# Side-chain replacements in a minibinder against CbpM

The target was the chaperone modulatory protein CbpM from Saezia sanguinis.

Target sequence: MNKTTVSATLISTTDPVNADDLAHLCGVQRDWVIRVVEVGILQPMQNTDISQWQFVSQDIARALEARRLEHLLNTNLDAVAMLMELSQEIRRLKSLLQTHGLPY

Starting binder sequence: MRRRRRRRRRRRLRGSGGARELRREVIDRIRSYAELLVSILKSSGHENLGEGLAILLGDLDPAEIAEILRRR

Computed backbone of the complex, before any changes:
Amino acid sequence: MNKTTVSATLISTTDPVNADDLAHLCGVQRDWVIRVVEVGILQPMQNTDISQWQFVSQDIARALEARRLEHLLNTNLDAVAMLMELSQEIRRLKSLLQTHGLPY
Amino acid sequence: MRRRRRRRRRRRLRGSGGARELRREVIDRIRSYAELLVSILKSSGHENLGEGLAILLGDLDPAEIAEILRRR
């Protein structure tokens, strides 16, 4: 807990979760978590042994999105990783135009 | 140059293309990323690119992205 005010907003989900916790939260097996780290969808806070991997709430959201895309697009995680990064950049760039009042 | 539709003041381009250059650069990047995204969808077996774009882009306006891909 680095900042009490910010932590209170998150309702005390301040502790990182491990790989087994992440798998449980996403409804997946631990091997799936290993694969999303391998392809670069997630980067654990402690990039050492798998038993020491730590993930924050932002990682949980990304894992859920990766699982959704994997199933809806019926594709592999390498492709999902690339698609997620590209779609995120397209959204960011559209938002940049809108924030500056520039026509699309 | 278009007039502002809201509370924004009109901006004048005085021998500078700053806003125009930013817009062009951003749109070019969007097009480049969208082309890669389409290429990956095709390689993954998705023949219906409109469906794939809708799934990936969700609450964004996929029709605008698809139109950017068609403009060449």

All structures and changes in binding reported here were predicted for each variant, not measured.

## 1. L22H and L60E

Together, L22H and L60E were predicted to weaken binding relative to the starting design, which remained the baseline. Leu22, in the binder's first helix, had rested against the target's His100 and Leu102, while loop residue Leu60 had grazed its Arg91. Neither polar replacement held a steady contact, and the binder's Arg23 and Glu64 lost packing against the target's Pro103 and Tyr104, respectively. Reduced nonpolar contact was a plausible cause, although neither replacement could be blamed individually.

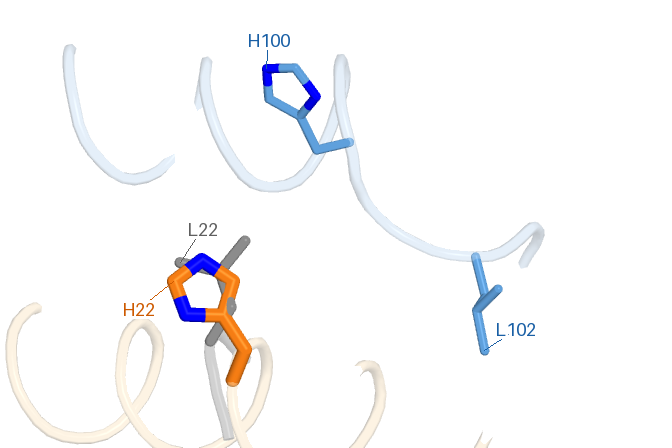
L22H beside the target's His100 and Leu102, with the old side chain gray, the new one orange and target residues blue. These views use one predicted model apiece and draw its polar contacts as dashes; the discussion ignores those that don't recur across predictions.

## 2. L37M and H46V

The design carrying L37M and H46V outperformed the baseline in silico and took its place. In the first helix, flexible, nonpolar Met37 preserved leucine's contacts with the target's Leu83, Leu86 and Ser87. Loop residue His46 had packed against the target's Leu73 and hydrogen-bonded to its backbone, whereas valine only brushed it. The binder's Ser44 also lost its hydrogen bond to the target's Thr75. These contacts did not explain the gain, and neither replacement was tested alone.

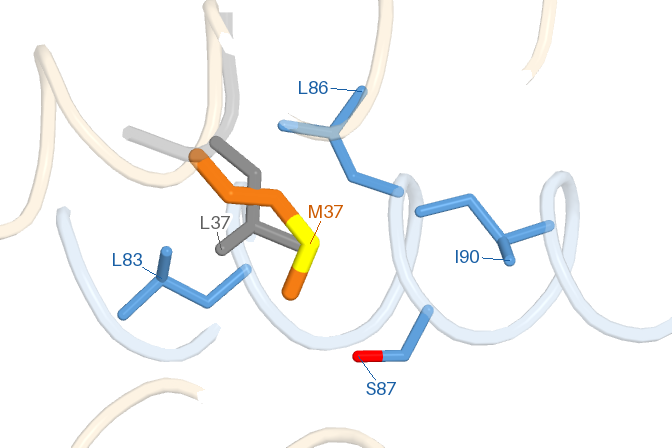
L37M with the target's Leu83, Leu86, Ser87 and Ile90.

## 3. I55A

I55A, in the second helix, was predicted to be harmless but no improvement, leaving the baseline in place. Isoleucine had touched the target's Leu72 and Leu73; alanine retained Leu72 and formed a backbone hydrogen bond to its Arg68. Contact with Leu73 also passed from the binder's Leu56 to Val46, so local rearrangement may have compensated for the smaller side chain.

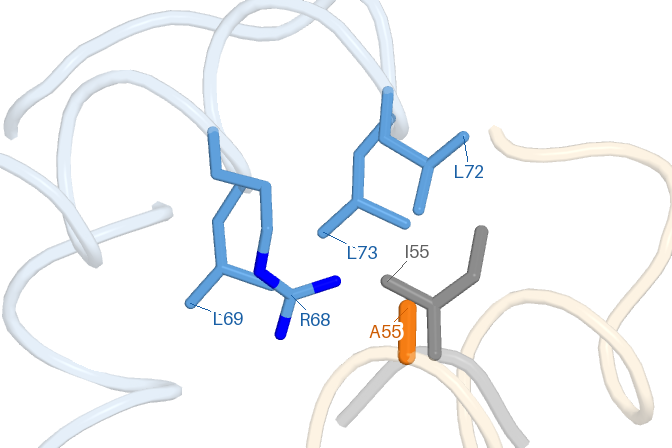
I55A with the target's Arg68, Leu69, Leu72 and Leu73.

## 4. R29W

Predicted binding was essentially unchanged by R29W, and the replacement was not retained. Arginine and tryptophan both lay against the target's Leu93 from this first-helix position, suggesting that arginine's hydrocarbon stem already provided adequate cover.

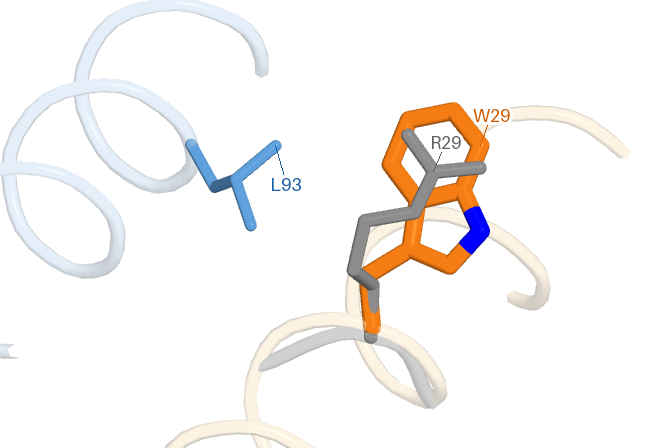
R29W beside the target's Leu93.

## 5. R29I and Y33K

Combining R29I and Y33K in the first helix matched the baseline in silico without displacing it. Ile29 still met the target's Leu93, and Lys33 preserved tyrosine's contacts with its Leu86, Glu89, Ile90 and Leu93, although the binder's Arg23 stopped packing against Pro103. Lysine's long carbon chain probably stood in for the ring, and its charge may have suited Glu89.

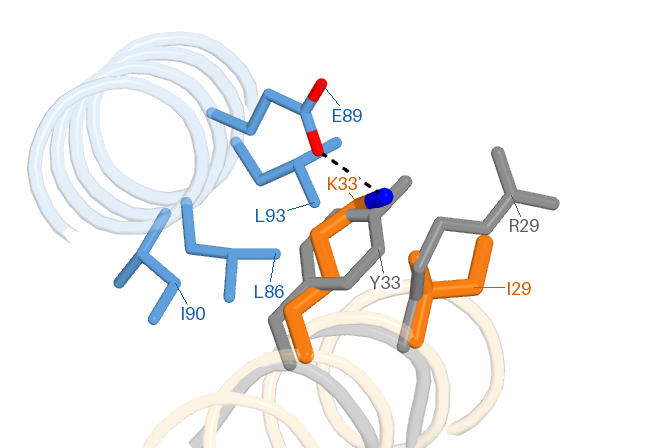
Y33K and R29I with the target's Leu86, Glu89, Ile90 and Leu93.

## 6. R23Q

R23Q was predicted to be neutral and was set aside. Like arginine, glutamine at this first-helix site packed against the target's Leu97, Leu102 and Pro103 and hydrogen-bonded to the Pro103 backbone. An uncharged donor thus appeared sufficient. Elsewhere, the binder's Ser44 regained its bond to the target's Thr75.

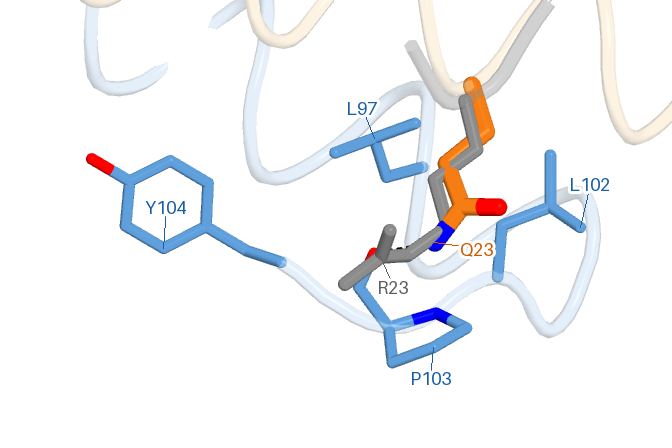
R23Q with the target's Leu97, Leu102, Pro103 and Tyr104.

## 7. S44A and L56I

With S44A and L56I, the design performed much like the baseline in silico and was not adopted. In the first helix, Ser44 had skimmed the target's Thr75 and Ala79, and alanine was similarly peripheral to Leu73 and Thr75. In the second, Ile56 lost leucine's contact with the target's Leu69 but kept Leu73, Leu83 and a backbone hydrogen bond to Arg91, perhaps because its size and nonpolar character were similar. The binder's Leu57 exchanged packing against the target's Ile90 for a backbone bond to Arg91.

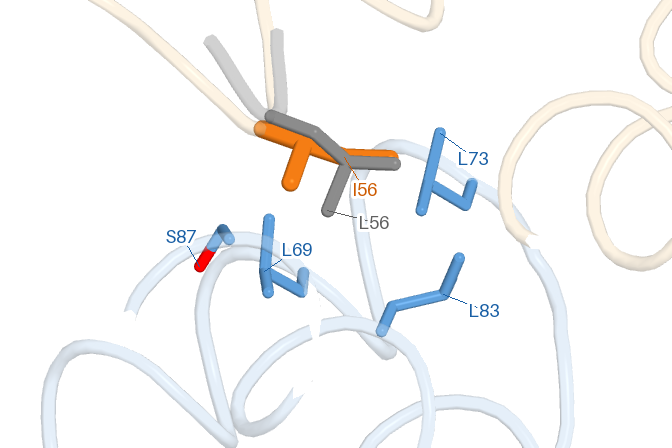
L56I with the target's Leu69, Leu73, Leu83 and Ser87.

## 8. R23Q and R29E

Pairing R23Q with R29E had little predicted effect, so the baseline stood. Gln23 kept the target's Leu97 and Leu102 and the bond to the Pro103 backbone, though it no longer packed against that proline. Glu29 still reached the target's Leu93 despite the charge reversal, suggesting that this first-helix contact depended little on charge.

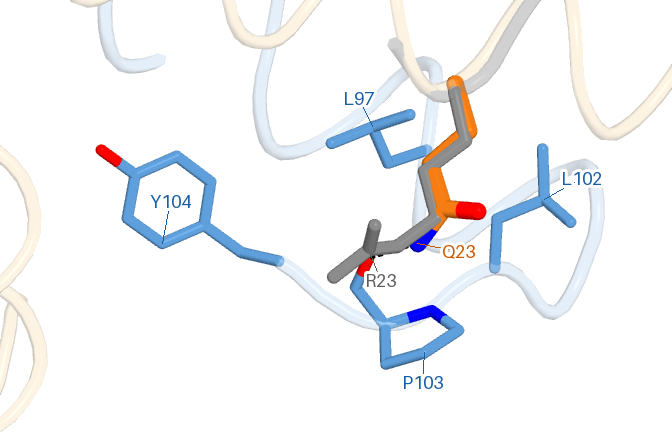
R23Q with the target's Leu97, Leu102, Pro103 and Tyr104.

## 9. L60Y

L60Y neither strengthened nor weakened predicted binding appreciably and was not kept. This loop residue switched from the target's Lys94 to its Ile90, while the backbone of the binder's Leu56 gained a hydrogen bond to the target's Ser87. The ring seemed to trade one packing contact for another of similar value.

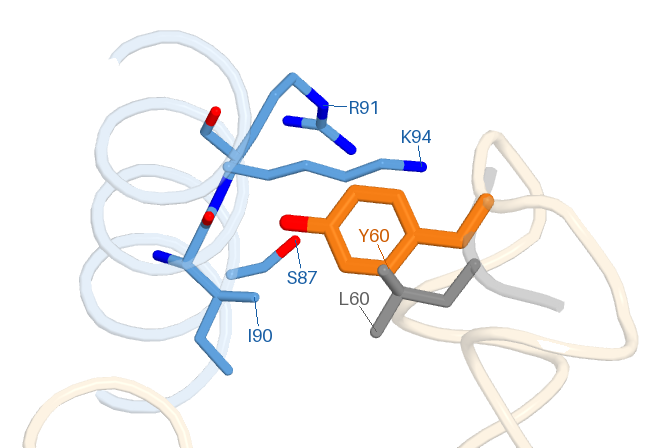
L60Y with the target's Ser87, Ile90, Arg91 and Lys94.

## 10. L56Y and L57H

The second-helix pair L56Y and L57H underperformed in silico and was discarded. Tyr56 kept the target's Leu69 and Leu83 and reached Ser87, but lost Leu73 and the backbone bond to Arg91. His57 held no lasting contact where leucine had met the target's Ser87 and Ile90, and the binder's Leu60 left Lys94. New hydrogen bonds from the binder's Asp59 to the target's Ser87 and Lys94, and from Glu64 to Tyr104, apparently failed to compensate. Bulkier or more polar rings may have fitted this largely aliphatic surface poorly, although their separate effects were unknown.

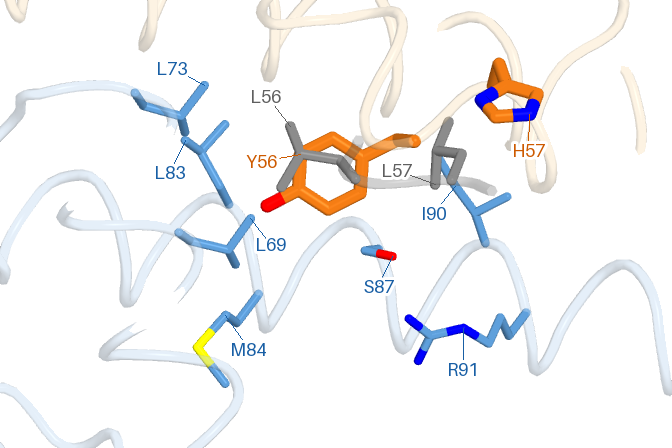
L56Y and L57H with the target's Leu69, Leu73, Leu83, Met84, Ser87, Ile90 and Arg91.

## 11. E64Y

E64Y, in the third helix, left predicted binding about level, and the baseline was retained. Both side chains leaned on the target's Tyr104, so a second aromatic ring offered no evident advantage.

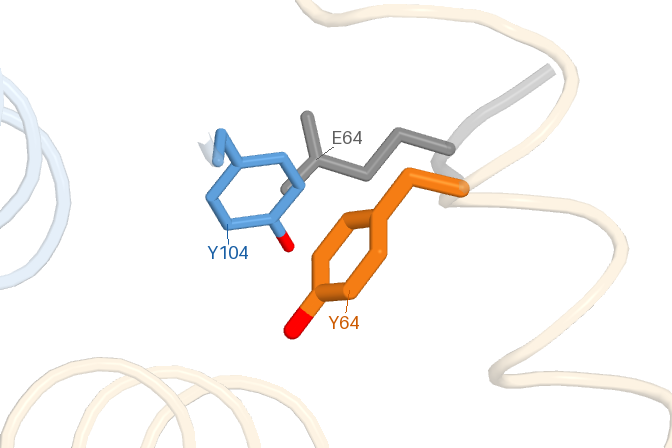
E64Y beside the target's Tyr104.

## 12. R72S

R72S, at the binder's C-terminus, was predicted to strengthen binding and entered the baseline. Neither arginine nor serine contacted the target consistently. Elsewhere, hydrogen bonds formed from the binder's Ser44 and Glu64 to the target's Thr75 and Tyr104, respectively. The binder's Leu56 lost its backbone bond and Asp59 its salt bridge to the target's Arg91, and Leu57 left Ser87. The benefit was presumably indirect, perhaps a shift in pose after removing a positive charge, but the contacts did not establish a cause.

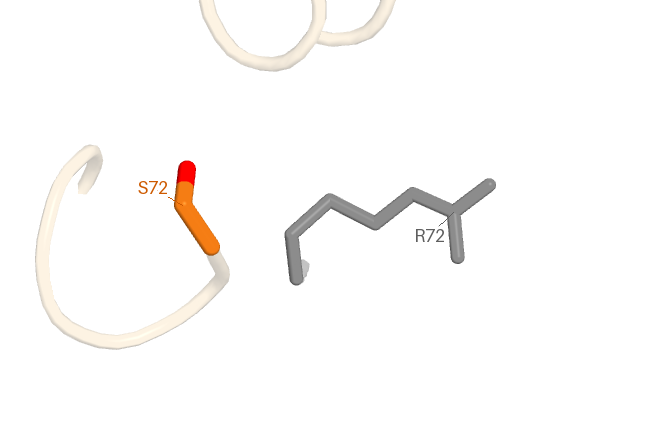
R72S, with the old binder laid onto the new pose and no target residue near enough to draw.

## 13. E51A

E51A was predicted to be harmless, without bettering the new baseline. Neither side chain at this second-helix position engaged the target steadily, which probably explained the tolerance. The binder's Leu41 picked up a contact with the target's Leu73.

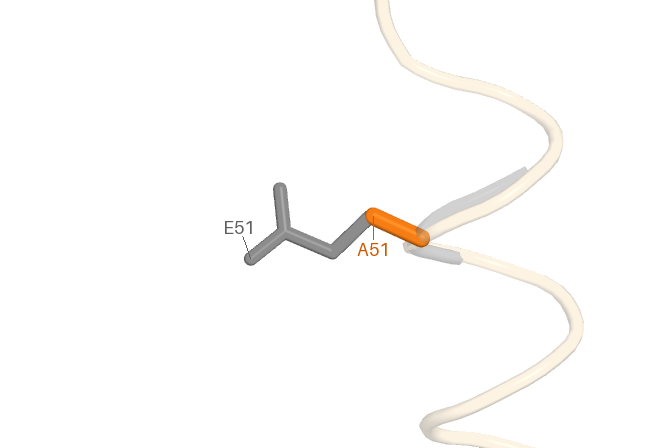
E51A, with no target residue near enough to draw.

## 14. G58E

The loop replacement G58E performed on a par with the baseline in silico and was dropped. Like glycine, glutamate found no stable partner on the target, so its charge apparently went unused. The binder's Ile30 and Leu57 gained contacts with the target's Lys94 and Ser87, respectively.

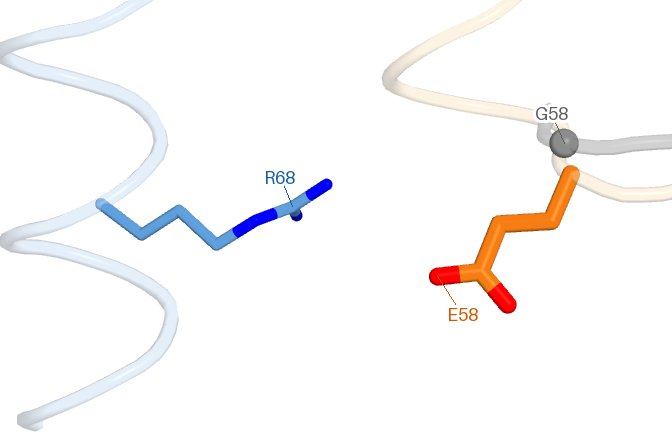
G58E near the target's Arg68.

## 15. L36E

L36E made little difference to predicted binding and was not carried forward. Glutamate preserved leucine's contact with the target's Leu86. This first-helix site may have been exposed enough for the carbon stem to pack while the carboxylate faced solvent.

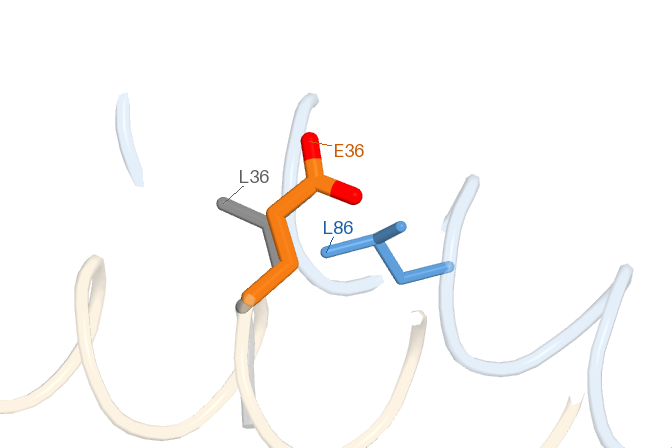
L36E beside the target's Leu86.

## 16. L22Y and E51A

L22Y together with E51A was predicted to be neutral, and the baseline was unchanged. Tyr22 preserved the first helix's contacts with the target's His100 and Leu102, presumably by supplying comparable nonpolar surface, while position 51 again had none. The binder's Arg23 shifted its packing from the target's Pro103 to Leu102 and bonded to the Leu102 backbone, and Ile30 reached Lys94.

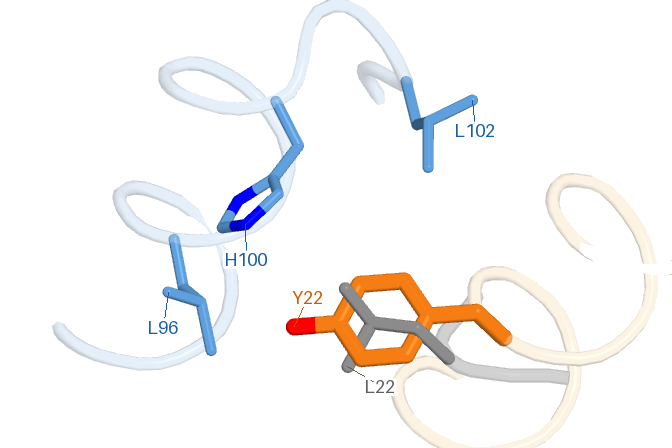
L22Y with the target's Leu96, His100 and Leu102.

## The best design and the preferences of CbpM

The best design carried L37M, H46V and R72S. It far outperformed the starting design in silico, and its interface was predicted with confidence.

Final binder sequence: MRRRRRRRRRRRLRGSGGARELRREVIDRIRSYAELMVSILKSSGVENLGEGLAILLGDLDPAEIAEILRRS

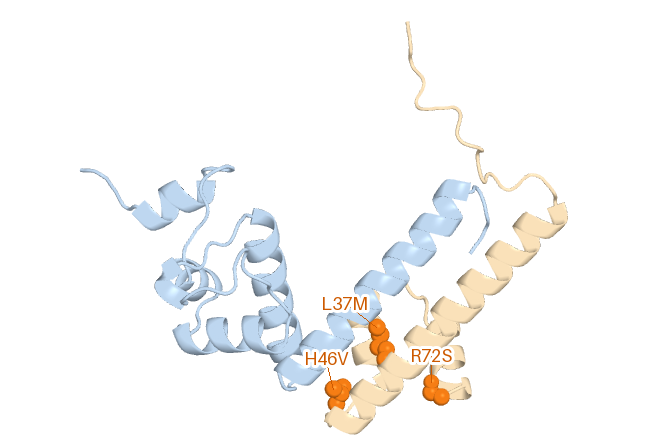
The final complex, with the target pale blue, the binder pale orange and side chains differing from the start as orange spheres.

The predictions favored a largely nonpolar first helix, with binder Val26, Ile30, Tyr33, Met37, Ile40 and Leu41 covering the target's leucine-rich surface from Ala79 to Leu97. Of these, only positions 33 and 37 were varied, accepting lysine and methionine, respectively. Position 22 suited leucine or tyrosine against the target's His100 and Leu102, and position 23 a hydrogen-bond donor for its Pro103 backbone. In the second helix, aliphatic residues at 56 and 57 were favored against the target's Leu69, Leu73, Leu83 and Ile90.

Binder positions 29, 36, 51, 55, 58 and 64 tolerated substantial changes without predicted gain. The predictions supported keeping Met37 with Val46, and serine over arginine at 72, although no added contact at those sites explained the benefit. They argued against L22H with L60E and L56Y with L57H, both of which gave up nonpolar packing on introducing more polar side chains.